Researcher: The target is a CBS domain-containing protein from Thermoproteaceae.

Target sequence: MLVKEILRRPPVTIRADATVEEAADLMAKENVGLLVIVRDNPKRPVGVISERDIIRAISRKIPLTTTVDRVGTMEKFIWIREDETVYRAAYLMRKHHIRHLVVLNEGGDLVGVLSVRDLIAEDKIIESLSADRRPSSKE

Starting minibinder: MTLEETLKSMDAEQLLDFLVILQMKKDGEPDEDYAYEQIDELGIKDEQLDEVKEEVIRYIRERQ

Modeller: All structures and binding outcomes here are computed predictions, not measurements.

Researcher: Binder E13 forms a salt bridge with target R99 and rests against V116. What does E to D at position 13 do?

Modeller: The mutant ranks lower and is dropped. It has no reliable pose, but aspartate keeps the charge on a shorter side chain, so reach toward R99 may matter.

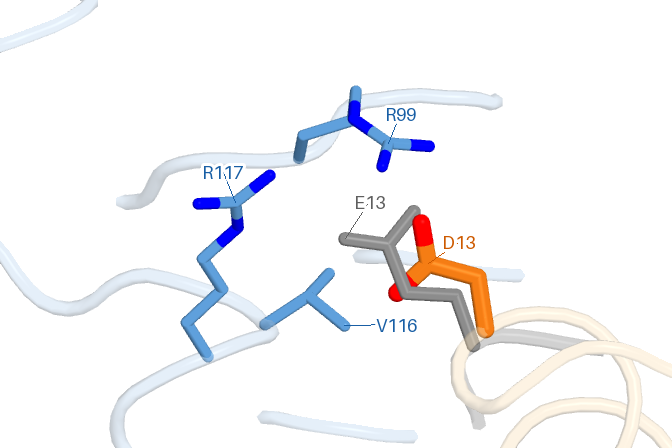
E to D at position 13, overlaid on the parent's pose near target R99 and V116, with the old side chain gray, the new orange and target residues blue. Here and below, any dashes link polar atoms that lie close in one sampled model; the discussion ignores those that don't recur across predictions.

Researcher: And Q to R at position 64? This terminal glutamine hydrogen-bonds to the backbone of target I120.

Modeller: It is expected to be a stronger binder and becomes the parent. Arginine keeps that bond, packs against I120 and pairs with target D123. These gains seem to outweigh the salt bridges lost between binder D17 and target R94, and from binder D27 and E29 to target R133.

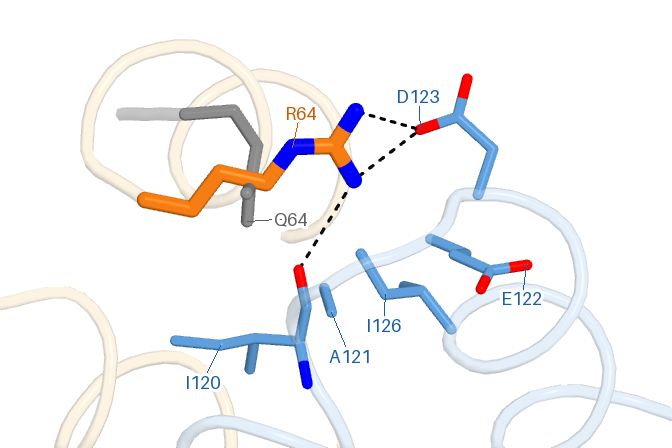
Q to R at position 64, with target I120 and D123.

Researcher: In helix 4, binder K53 lies against target S130 and hydrogen-bonds to its backbone. What about K to M at position 53?

Modeller: It ranks about level, so the parent stays. Methionine loses the hydrogen bond but keeps the packing, suggesting that the lysine's charged tip is dispensable here.

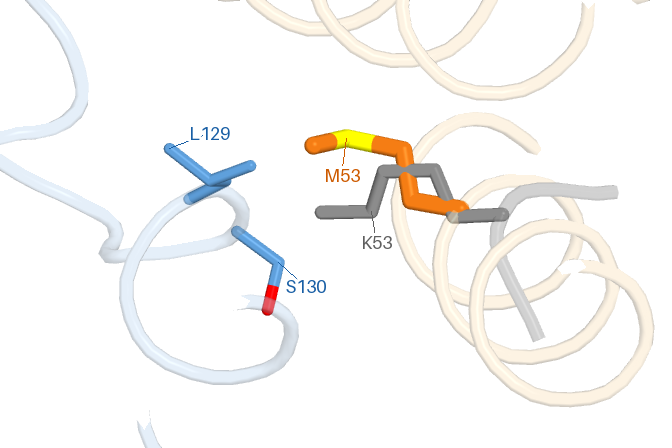
K to M at position 53, with target L129 and S130.

Researcher: Binder L19, in helix 2, grazes target I126, L129 and S130. How does L to E at position 19 fare?

Modeller: About the same, and leucine is retained. Glutamate only brushes L129 and S130. Binder D17 regains its salt bridge while K53 and R64 lose their hydrogen bonds to the target backbone, so gains and losses may cancel.

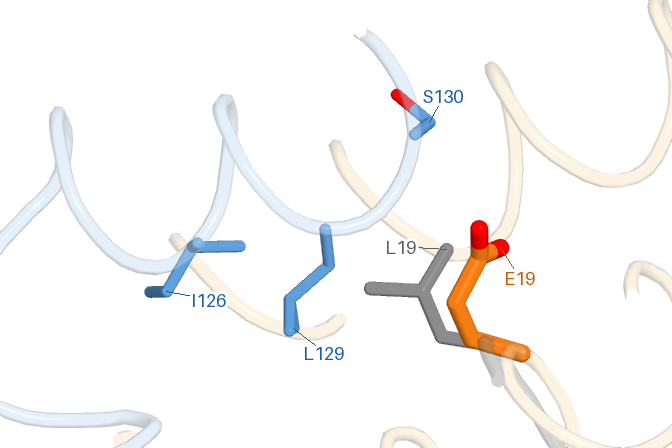
L to E at position 19, with target I126, L129 and S130.

Researcher: Take A to F at position 12, E to S at position 13 and D to S at position 17 together. On the target, the alanine skims I120, the glutamate meets R99 and V116, and the aspartate lies against R94.

Modeller: This is expected to be a far weaker binder and is discarded. Its placement is uncertain. Removing acids beside target arginines could hurt, as could the bulky phenylalanine, but their effects can't be separated.

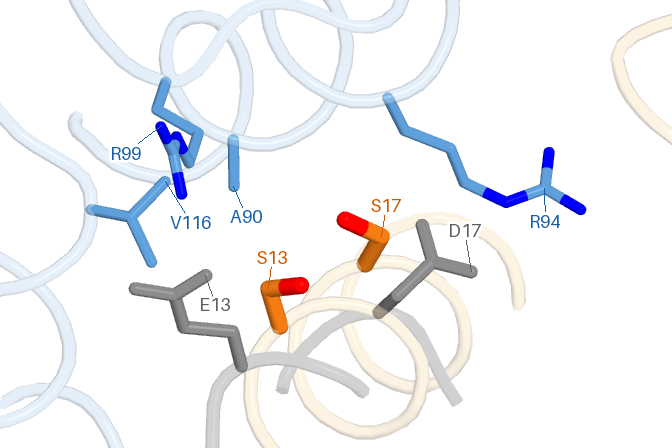
E to S at position 13 and D to S at position 17, with target R94, R99 and V116.

Researcher: Binder loop residue E32 sits just within reach of target Y91 and K95. What comes of E to I at position 32?

Modeller: The ranking hardly moves, and the parent stands. Isoleucine packs against both residues, but extra contact from this loop apparently adds little.

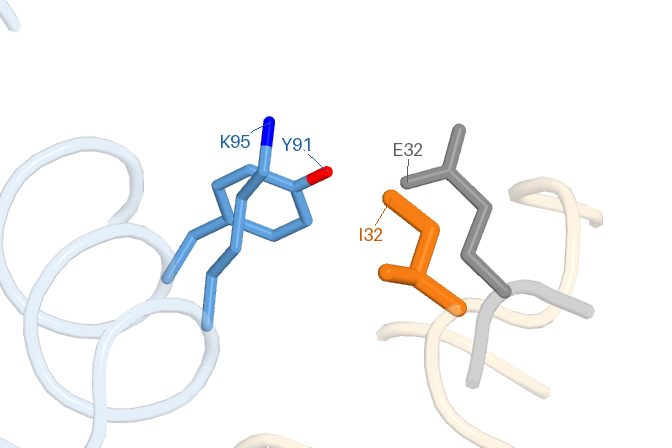
E to I at position 32, with target Y91 and K95.

Researcher: And A to G at position 35, in helix 3, where the alanine lightly touches target R94?

Modeller: That ranks level too, so alanine stays. Glycine's contact is similarly faint, suggesting that the methyl group contributes little.

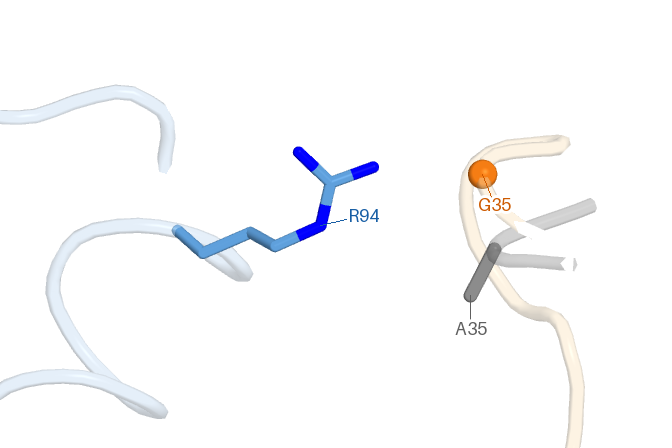
A to G at position 35, with target R94.

Researcher: What about combining E to M at position 13, Q to I at position 23 and M to F at position 24? Binder E13 pairs with target R99, Q23 touches target Y87 and S130 and bonds to the A131 backbone, and M24 rests on target Y91.

Modeller: The mutant ranks far lower and is set aside, with no dependable pose. Losing the R99 salt bridge would fit the earlier results at position 13, though either other change could contribute.

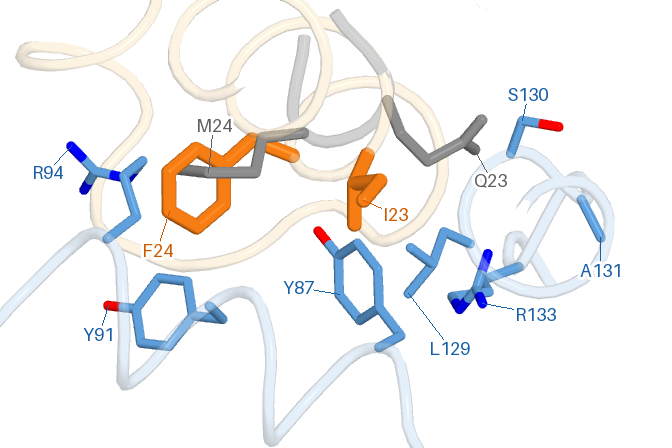
Q to I at position 23 and M to F at position 24, overlaid on the parent's pose near target Y87, Y91 and S130.

Researcher: Binder E41, in helix 3, has no lasting contact with the target. Does E to G at position 41 matter?

Modeller: Predicted binding is essentially unchanged, and the change isn't kept. Glycine makes no consistent contact either, which probably explains the indifference.

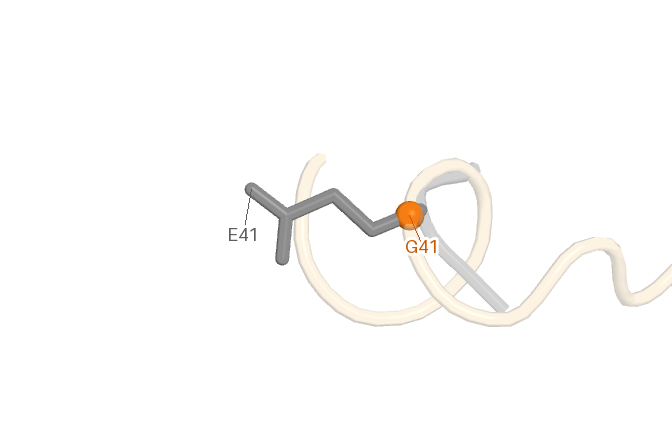
E to G at position 41, with no target residue near enough to draw.

Researcher: How about M to I at position 24, where methionine leans on target Y91?

Modeller: It ranks alongside the parent, which stays. Isoleucine also meets Y91, so either hydrophobic side chain seems able to cover the ring.

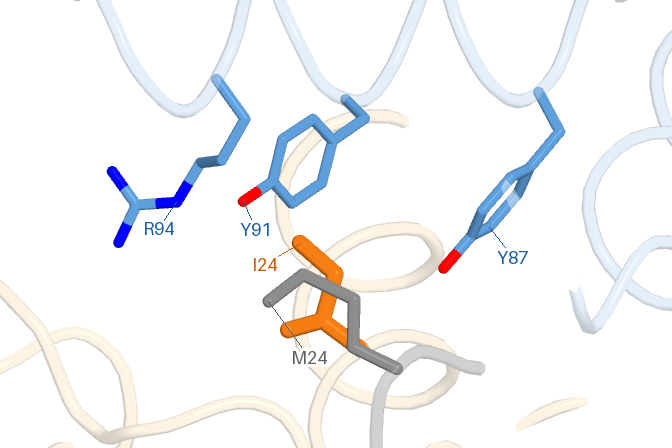
M to I at position 24, with target Y87, Y91 and R94.

Researcher: Binder Q23, in helix 2, contacts target Y87, S130 and the A131 backbone. What happens with Q to R at position 23?

Modeller: This ranks higher and is the new parent. Arginine packs against target Y87, S130 and D132, and its hydrogen bonds go to the backbone of L129 and D132. A long side chain ending in hydrogen-bond donors probably suits the carbonyls where this target helix ends.

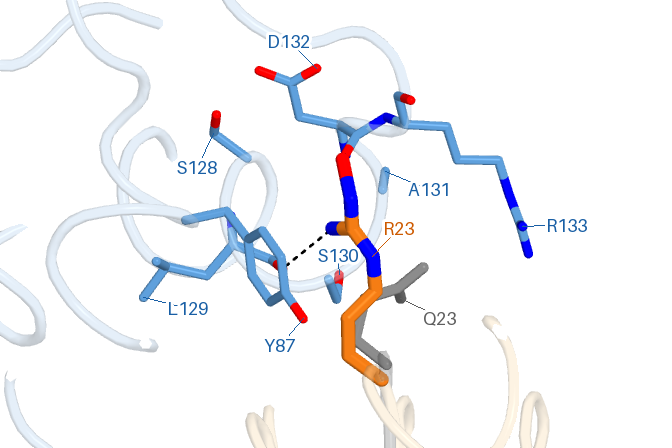
Q to R at position 23, with target Y87, L129, S130 and D132.

Researcher: With arginine making those contacts, what does R to D at position 23 give?

Modeller: It is expected to be a weaker binder, so arginine remains. Aspartate touches target Y87 and R133 but loses the backbone bonds. It is short, cannot donate to carbonyls and may be repelled by target D132.

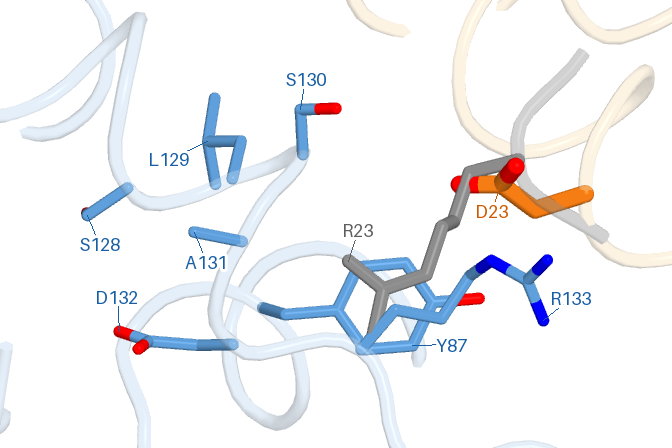
R to D at position 23, with target Y87, D132 and R133.

Researcher: And R to Y at position 23, replacing the same arginine between target Y87 and the helix end?

Modeller: That ranks far lower and is dropped. No trustworthy pose emerges, but a rigid ring may not fit where flexible glutamine and arginine do.

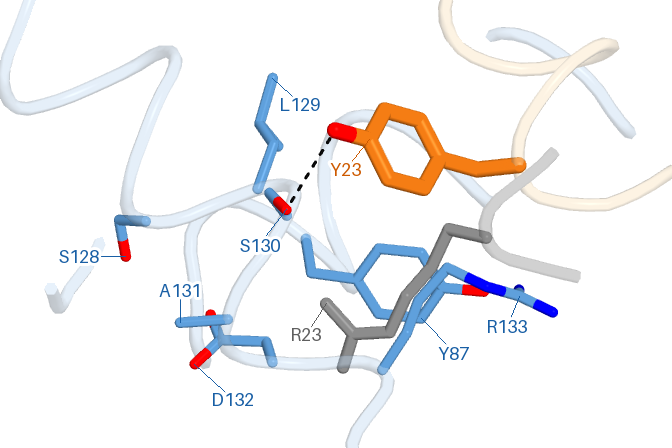
R to Y at position 23, with target Y87, L129, S130 and D132.

Researcher: Binder A35 only grazes target R94. What about A to I at position 35?

Modeller: Predicted binding is far weaker, and alanine is kept. The mutant can't be placed reliably. Since glycine is tolerated, the branched side chain may crowd R94 or the binder's own fold.

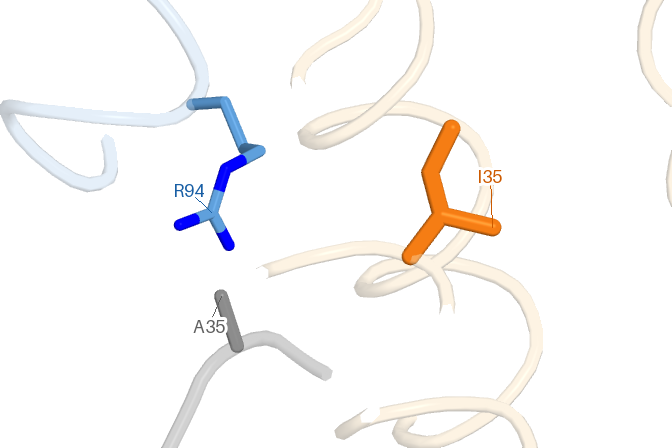
A to I at position 35, overlaid on the parent's pose beside target R94.

Researcher: In this parent, binder L19 packs against target S130. How does L to R at position 19 do?

Modeller: It ranks far lower, so leucine stays, and the pose is unresolved. Glutamate is tolerated in an earlier parent, so arginine's length or positive charge is a likelier cause than lost hydrophobicity.

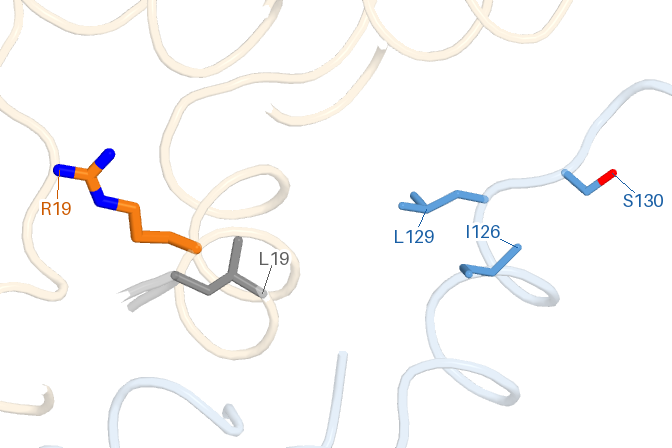
L to R at position 19, with target I126, L129 and S130.

Researcher: And E to Q at position 54, a helix 4 residue without a persistent target contact?

Modeller: The mutant is expected to be a stronger binder and becomes the parent. Glutamine doesn't engage the target steadily either. Binder V20 gains contact with target Y91, and binder D27 bonds to the target's R133 backbone while sitting near the like-charged D132. These shifts don't clearly explain the gain.

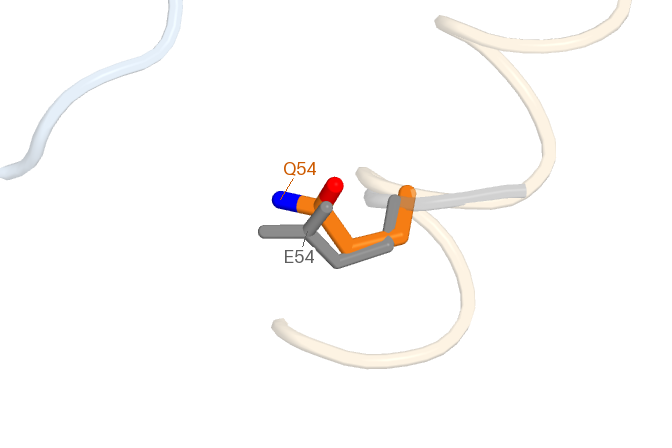
E to Q at position 54, with no target residue near enough to draw.

Researcher: Consider D to N at position 27, Y to H at position 34 and K to M at position 53. Binder D27 touches target R133 near D132, loop residue Y34 has no regular target partner, and binder K53 bonds to the target's S130 backbone and pairs with D132.

Modeller: Together they rank higher and are carried forward. Binder N27 packs against target Y87 and M53 against target S130, while H34 stays unengaged. Binder E29 now reaches target Y87 and Y91, and D17 pairs with target R94 again. Relieving repulsion from D132 may help, but no change can be credited individually. The methionine alone makes little difference in an earlier parent.

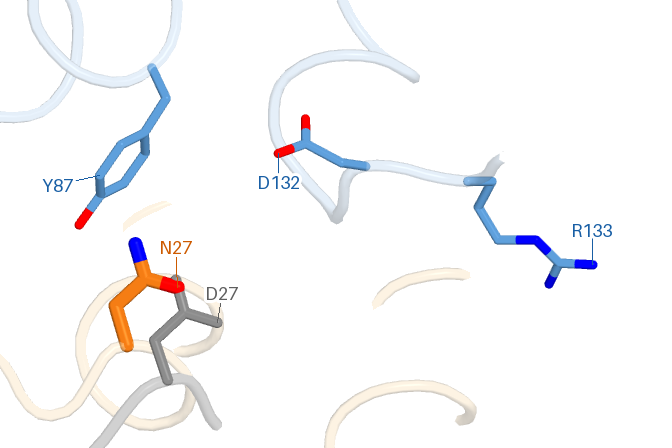
D to N at position 27, with target Y87, D132 and R133.

Researcher: Which design ranks highest overall?

Modeller: That mutant, which is expected to be a far stronger binder than the start. It carries R23, N27, H34, M53, Q54 and R64.

Final sequence: MTLEETLKSMDAEQLLDFLVILRMKKNGEPDEDHAYEQIDELGIKDEQLDEVMQEVIRYIRERR

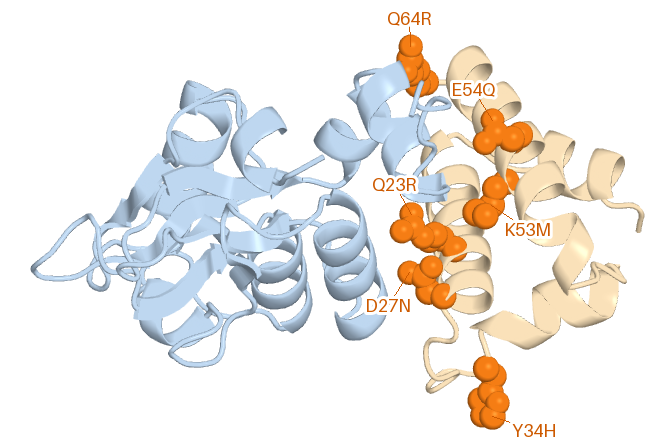
The final complex, with the target pale blue, the binder pale orange and side chains that differ from the start as orange spheres.

Researcher: What does this target want from a binder?

Modeller: The predictions favor a hydrophobic face on helices 2 and 4. Binder L16, I57 and I60 cover target L119, I120 and I126, while binder V20, I21 and M24 meet target A90, R94 and Y91. Of these, only position 24 is varied, so the case for the rest comes from modelled contacts.

Around that face, they favor complementary charges: binder E13 against target R99, binder D17 and D33 against target R94, and binder R61 and R64 against target D123, with R61 also reaching E127. Arginine does best among the residues tried at position 23, where it can bond to the target backbone. Neutral glutamine is preferred at 54, and asparagine may help at 27.

They argue against shortening E13, placing aspartate or tyrosine at 23, putting arginine at 19, or filling the small position 35 with isoleucine.